Antibody recognition of a TonB C-terminal domain-containing protein

The site on this TonB C-terminal domain-containing protein posed a problem of mixed chemistry. Its strands and loops set aromatic and aliphatic side chains among charged ones, so an antibody Fv had to cover nonpolar surface without leaving buried charges unpaired. All structures and binding effects described here were computed, not measured, and may be mistaken.

Target sequence: MTKVRFGSPFVMTACLLAACSTRTTLKPNPQPRTSYEMLVPKGTPSYVLTPGETAVKPEPDRQVAPIYPPSLVRPGAASVIVVARLVMDKGGRVTAVYPVSNTDKGPDHALFEAAVVQAAMQWAFTPLWMEKPESDGTYELTSKPFSLWYAFHFKVVDGKPIVETIKR

Starting Fv: VH: EVQLVESGAEVKKPGSSVKVSCKASGGTFSIQYFSWVRQAPGQGLEWMGRILPISGGTRYAQKFQGRVTITADESTSTAYMELSSLRSEDTAVYYCARRLPGRSSRILIYWGQGTTVTVSS VL: QSALTQPASVSGSLGQSVTISCTGTSSDIGGGYGVSWYQQHPGKAPNLMIYDTTRPSGVSNRFSGSKSGNTASLTISGLQAEDEADYYCSSTVEGYTYVFGGGTKLTVL

In silico complex, binder last:
């Protein structure tokens, strides 16, 4: 066996070509998949509207995806869902995130919950406006703090972790 | 009645900055979005960015990202737009504008009188 | 971000009707947050004429707005000399951000 000479062009070329060919023809790079679904609020505080007053539904203004905990990435890892209540101030900024402690997966669930808190604390919404029309075509406008429920879905696809948010 | 009154005209040199103010009257300043829109001579309207005063939350058009800063002072009910690294093509009228409240009324209905900024050497 | 597309100019005679088009995408006009129309006379701030398909109080009933697919239209009937102005369409996109059309100069003959 010609031990391919030390730095022989033929040996280096052959090894490099084989290695490069093997590496360059493999996997597509899967994309993170994010879905957002606001849960229909039962038990969400309802503000009493004065006559003529209407409420304007808050909308997402900034959303940052949670980071899949790196220490938990494994081929075939089961999907994890974290449900959390997001608390917003009058400006629609998230001021608190309360994950629901709930999983069949034991202590690792706390890592997913922490990832949700880290991300969702960076979220913001348009305010919950309370509007009353005025005779000049303007609206008298106030805003209120509010809460919303979100579901976050963590998956591993083709050996890559993904995080999806699902409004529940 | 809502009114938006802008600061006076300015003449600036290339490379400098300008800061335009927009004083709002009315009781709802903190919870309304304020936009800045410019118009170069003979050209169309160009949205620059907006702020929500109560949160300080801003969005900027990509063209102005890195050069524009929009701020608000709730205590004086005044929004500000600062444009840096001025060039001659920044010569324009700068409007502040405020939306009509509500989802169906995201439309800019109240406009300041405009501030003329001239950039010349 | 695609601008909304308007014709550069339109013209019409006194008493006639004109229509100004504004074409965008399904995310701004077709399924979006509504389209507004502004009239601007020289040296003046823009003035809202139509939001979505609604005419604000105080705007002449000669102005009407419509939408079909990804195209919004402003129709001005019974043209008068004072209607000669620039007209801009605008759409709100996500996050209370805005896009404007390039504007249409209306000439009244």
């Amino acid at each position: 066996m010609t031990k391919v000479r030390f730095g022989s062009p033929f040996v280096m070329t052959a090894c490099l070509l084989a290695a490069c060919s093997t590496r360059t023809t493999l996997k597509p790079n899967p994309q993170p998949r994010t879905s957002y679904e606001m849960l229909v609020p039962k038990g969400t505080p309802s503000y009493v509207l004065t006559p003529g007053e209407t409420a304007v539904k808050p909308e997402p203004d900034r959303q940052v995806a949670p980071i899949y905990p790196p220490s938990l990435v494994r081929p075939g890892a089961a999907s994890v869902i974290v449900v959390a209540r997001l608390v917003m101030d009058k400006g629609g900024r998230v001021t608190a995130v309360y994950p629901v402690s709930n999983t069949d997966k034991g202590p690792d669930h706390a890592l997913f919950e922490a990832a949700v808190v880290q991300a969702a604390m960076q979220w913001a919404f348009t305010p919950l406006w309370m509007e009353k029309p005025e005779s000049d075509g303007t609206y008298e406008l106030t805003s209120k703090p509010f809460s919303l429920w979100y579901a976050f879905h963590f998956k591993v696809v083709d050996g890559k972790p993904i995080v999806e948010t699902i409004k529940r | 009645e809502v009114q938006l009154v802008e600061s006076g005209a300015e003449v600036k040199k290339p490379g400098s900055s300008v800061k335009v103010s927009c004083k709002a009257s009315g009781g709802t300043f903190s919870i309304q979005y304020f936009s800045w829109v410019r118009q170069a001579p003979g050209q169309g309207l160009e949205w620059m960015g907006r702020i929500l005063p109560i949160s300080g939350g801003t969005r900027y058009a990509q063209k102005f990202q890195g050069r524009v800063t929009i701020t608000a002072d709730e205590s004086t009910s005044t929004a500000y737009m600062e444009l840096s690294s001025l060039r001659s093509e920044d010569t324009a009228v700068y409007y502040c504008a405020r939306r009509l409240p509500g989802r169906s009324s995201r439309i800019l209905i109240y406009w300041g009188q405009g501030t003329t900024v001239t950039v010349s050497s | 971000q695609s601008a909304l597309t308007q014709p550069a100019s339109v013209s019409g005679s006194l008493g006639q009707s004109v229509t100004i088009s504004c074409t965008g995408t399904s995310s701004d006009i077709g399924g979006g947050y509504g389209v507004s129309w502004y009239q601007q006379h020289p040296g003046k701030a823009p003035n809202l004429m139509i939001y979505d398909t609604t005419r604000p109080s105080g705007v002449s009933n000669r102005f009407s707005g419509s939408k079909s697919g990804n195209t919004a239209s402003l129709t001005i009937s019974g043209l008068q000399a004072e209607d000669e102005a620039d007209y801009y369409c605008s759409s709100t996109v996500e996050g209370y951000t805005y896009v404007f059309g390039g504007g249409t100069k209306l000439t009244v003959l």

The prefixes H: and L: mark the antibody's heavy and light chains, and unprefixed residues belong to the target. Numbering is sequential along each chain. Each mutant was made from, and compared with, the best design so far, called the template.

(1) The H:Y33->L, H:S55->Y mutant was predicted to bind more tightly than the starting design and became the template. In CDR-H1, leucine preserved tyrosine's contact with W129. In CDR-H2, H:Y55 lay against R93 and A124, but positions H:54 and H:55 both lost backbone hydrogen bonds to R93. Elsewhere, H:R99 gained a salt bridge to E131. This comparison alone could not apportion the credit.

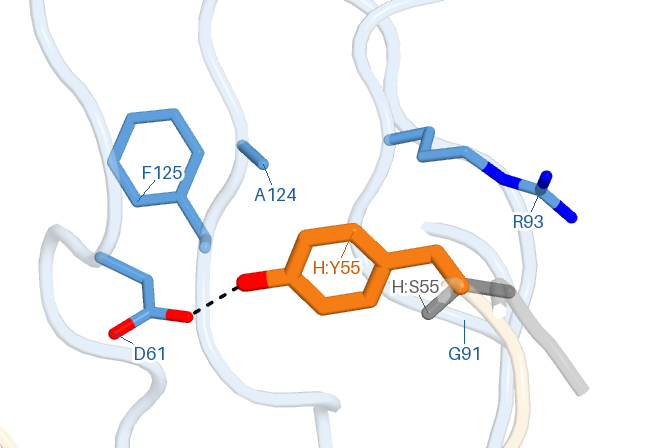
H:S55->Y near target R93 and A124, with the old side chain gray, the new one orange and target residues blue. Dashes in these pictures mark polar contacts in a single prediction; the text counts only contacts that most of the models share.

(2) Evaluation of H:R99->L in CDR-H3 gave a predicted affinity about equal to that of the template, which was retained. Arginine had touched W129 and paired with E131, whereas leucine made no lasting contact. New packing of H:L100 against E131 and Y139, and of H:P101 against V56, may have offset the loss.

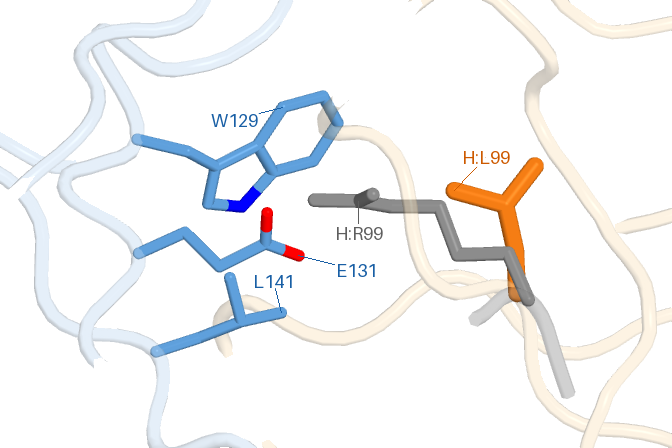
H:R99->L with target W129, E131 and L141.

(3) For H:I31->D, predicted affinity was sharply down. This CDR-H1 isoleucine had rested on W129, L141 and T142 while its backbone hydrogen-bonded to W129. The mutant could not be placed reliably on the target, plausibly because a carboxylate is costly to desolvate against so nonpolar a patch.

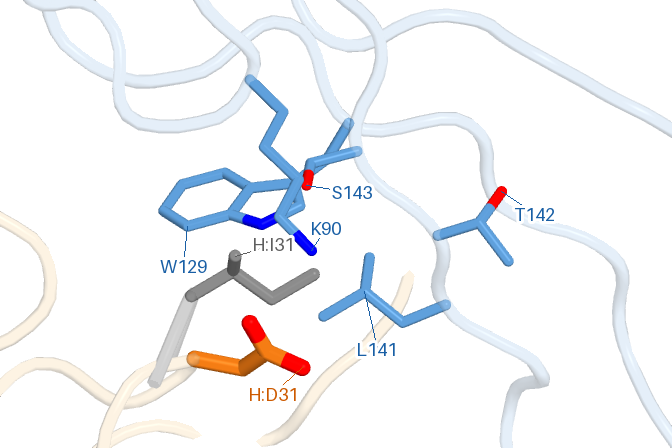
H:I31->D with target W129, L141 and T142.

(4) The H:R50->L, H:Y55->G mutant was expected to bind far less tightly than the template. These CDR-H2 mutations removed a charge paired with D61 and a ring lying on R93 and A124. No dependable binding geometry emerged, and either loss could have contributed.

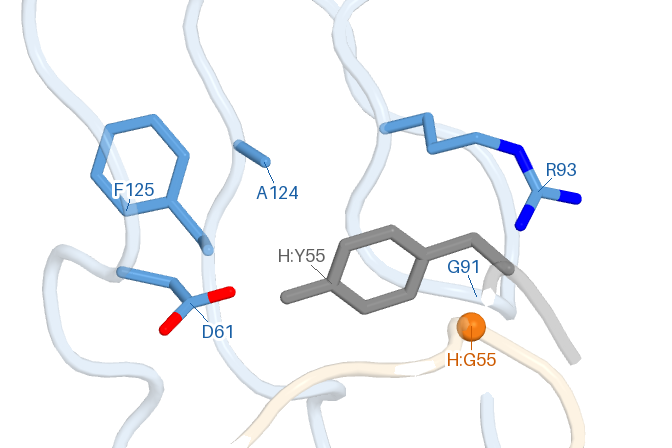
H:Y55->G with target D61, R93 and A124.

(5) Combining H:L52->F, H:I54->L and H:R59->Y in CDR-H2 produced a much looser predicted binder. In the template, H:L52 met P127, H:I54 met K90 and G91, and H:R59 held D61 by a salt bridge and a hydrogen bond to its backbone. Tyrosine could not supply that charge, a possible cause, although the mutant's own contacts remained uncertain.

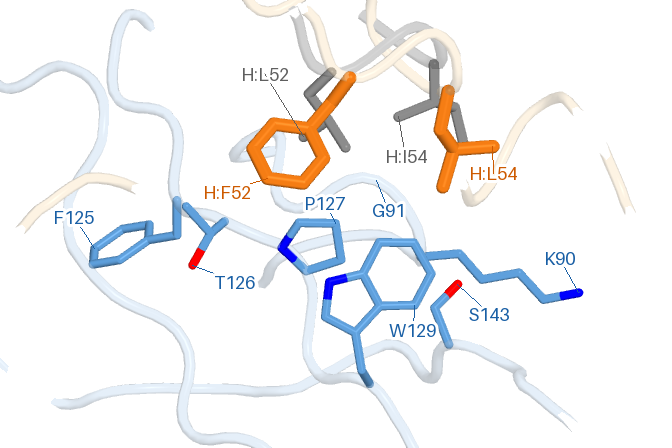
H:L52->F and H:I54->L with target K90, G91 and P127.

(6) With H:I54->L, H:R103->E and L:Y96->V, computed affinity fell steeply. No trustworthy complex was obtained. Valine was probably too short to replace the CDR-L3 tyrosine against E59, T126 and W129, and glutamate may have repelled E131, which H:R103 had only grazed. Altered branching beside K90 and G91 was a further possibility.

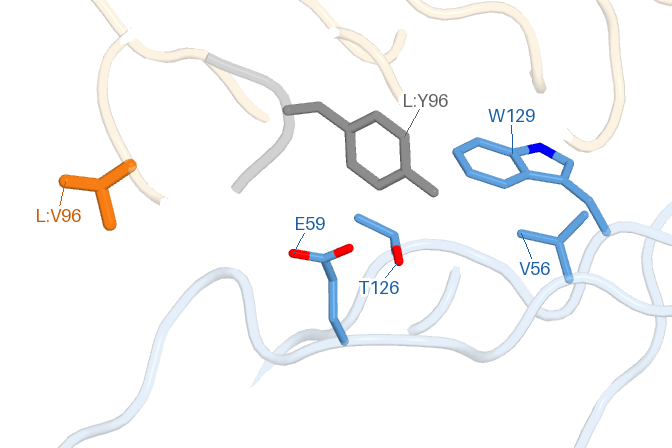
L:Y96->V, with the mutant superimposed on the template's pose, near target E59, T126 and W129.

(7) The H:Y55->F, H:R106->H, L:Y96->F mutant was predicted to bind far more weakly than the template. Two contacting rings lost their hydroxyls, and a shorter, mostly neutral histidine replaced the CDR-H3 arginine paired with E59. Loss of that salt bridge was a reasonable suspect, but the mutant's placement was too uncertain to tell.

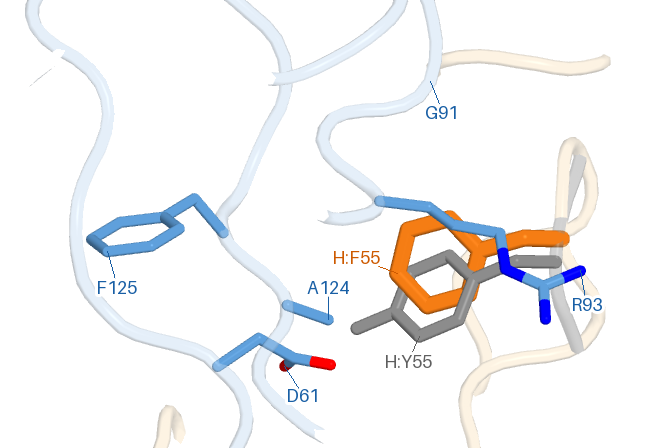
H:Y55->F with target R93 and A124.

(8) The reversion H:Y55->S yielded a tighter predicted binder, which became the template. Serine gave up A124 but still touched R93, while H:I54 recovered its backbone hydrogen bond to R93 and H:P101 met L141. The smaller side chain probably let the loop settle closer. Only H:Y33->L now distinguished the template from the start, so the gain in the first mutant could be assigned to that leucine.

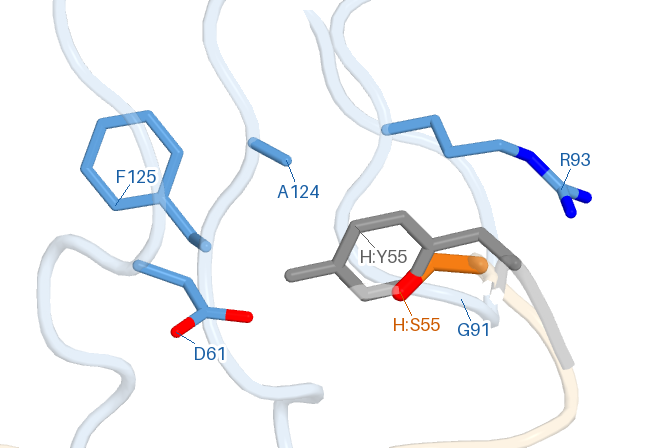
H:Y55->S with target G91, R93 and A124.

(9) For H:Q32->F, H:R99->G and H:P101->L together, modelled affinity was down by a wide margin. Position H:32 lost L141, and H:99 lost W129 and E131. H:L101 touched W129, whereas proline had covered E131, Y139 and L141. H:I31 also lost its packing, suggesting a broad rearrangement that new hydrogen bonds to D61 and E131 could not repay.

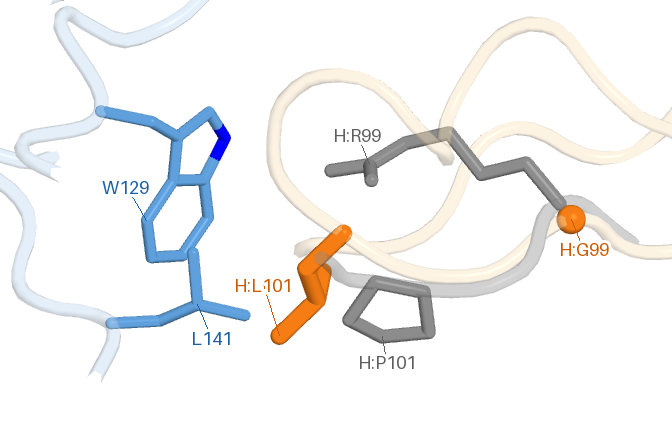
H:P101->L and H:R99->G, with the template superimposed on the mutant's pose, near target W129 and L141.

(10) The H:R50->K mutant was expected to bind less tightly than the template. Lysine kept the salt bridge to D61, yet H:I31 lost its packing against W129 and H:I54 its hydrogen bond to R93. Charge alone seemed insufficient, and arginine's reach and planar guanidinium group may have helped align the interface.

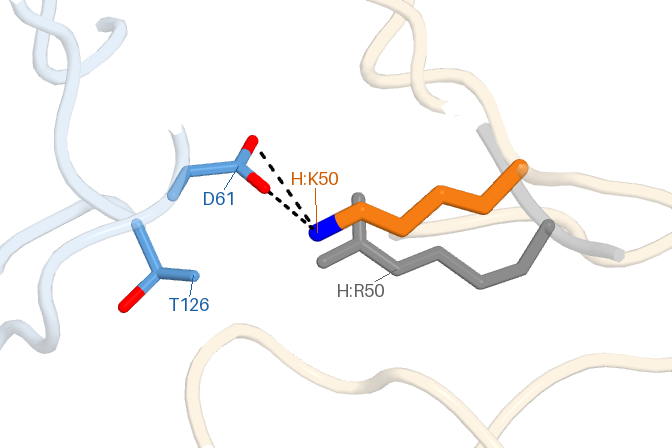
H:R50->K with target D61 and T126.

(11) Introducing H:L33->Y, H:R99->V and H:G102->F gave a far looser binder in the prediction. Tyrosine touched T126 as well as W129, but valine made neither of arginine's contacts with W129 and E131. H:F102 met Y139 as H:P101 left it, and the backbone hydrogen bond to E131 passed from H:102 to H:R103. The added aromatic contacts apparently could not cover the combined cost.

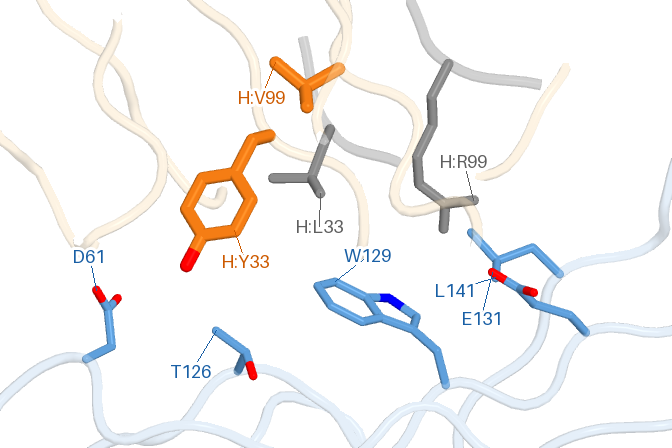
H:L33->Y and H:R99->V with target T126, W129 and E131.

(12) With H:L52->F, H:G102->K and H:S105->N, predicted affinity went up, and all three entered the template. Phenylalanine extended leucine's P127 contact to T126 and W129. In CDR-H3, lysine lay against Y139, glycine's backbone bond to E131 disappeared, and H:R103 formed a salt bridge with that glutamate. H:N105, like the serine before it, hardly reached the target. Together, the gains seemingly outweighed losses in CDR-H1, including the H:I31 hydrogen bond to W129.

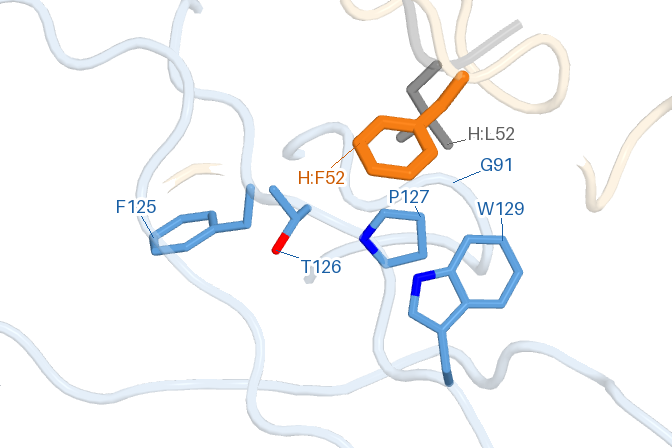
H:L52->F with target T126, P127 and W129.

(13) The H:K102->S mutant was predicted to bind much less tightly than the template. Serine restored the backbone bond to E131, but lysine's Y139 contact and the H:R103 salt bridge both vanished. A long cationic side chain probably suited this aromatic and acidic neighborhood and helped position the loop.

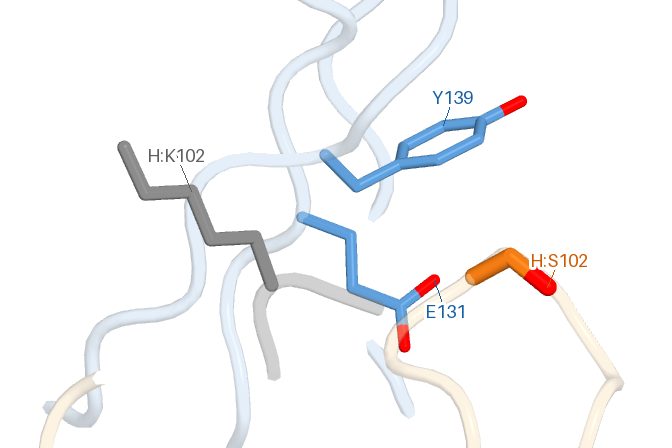
H:K102->S, with the template superimposed on the mutant's pose, near target E131 and Y139.

(14) Pairing H:F52->I with H:R99->G resulted in a looser predicted binder than the template. Isoleucine reached the same residues as phenylalanine, but glycine gave up arginine's W129 contact, and H:R103 lost its salt bridge to E131. Either a smaller packing surface or a more flexible CDR-H3 could have been responsible.

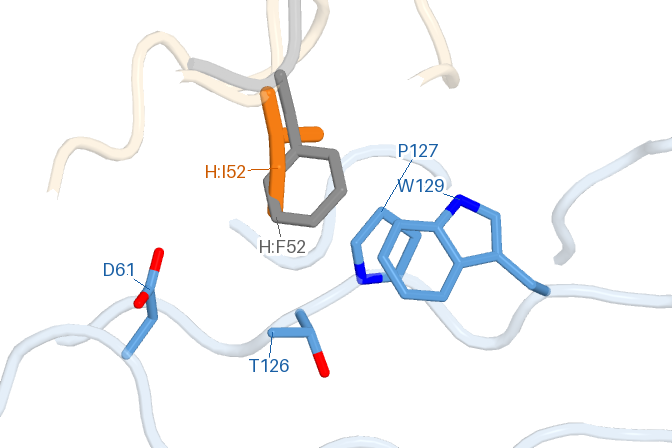
H:F52->I with target T126, P127 and W129.

The best design overall was mutant 12, predicted to bind far more tightly than the start. It carried H:Y33->L, H:L52->F, H:G102->K and H:S105->N.

Final Fv: VH: EVQLVESGAEVKKPGSSVKVSCKASGGTFSIQLFSWVRQAPGQGLEWMGRIFPISGGTRYAQKFQGRVTITADESTSTAYMELSSLRSEDTAVYYCARRLPKRSNRILIYWGQGTTVTVSS VL: QSALTQPASVSGSLGQSVTISCTGTSSDIGGGYGVSWYQQHPGKAPNLMIYDTTRPSGVSNRFSGSKSGNTASLTISGLQAEDEADYYCSSTVEGYTYVFGGGTKLTVL

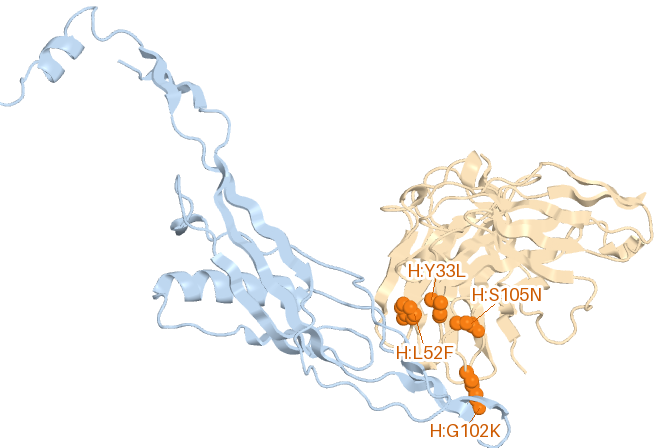
The final complex, with the target pale blue, the antibody pale orange and side chains differing from the start as orange spheres.

The predictions favored nonpolar cover around W129, with H:I31 reaching across to L141, H:F52 spanning T126 and P127, and L:Y96 adding a hydrogen bond to the tryptophan. Leucine was preferred to tyrosine at H:33, although it was not among the final contacts. Beside R93, a small serine at H:55 left room for backbone hydrogen bonding.

Around this center, the favored design met acids with arginines: H:R50 and H:R59 at D61, H:R106 at E59, and H:R103 at E131, with H:K102 alongside on Y139. Single mutations argued against aspartate at H:31, lysine at H:50, tyrosine at H:55 and serine at H:102, whereas H:99 tolerated leucine in an earlier template. Replacing H:R59, H:R103, H:R106 or L:Y96 also appeared risky, although each was changed only in combination with other mutations.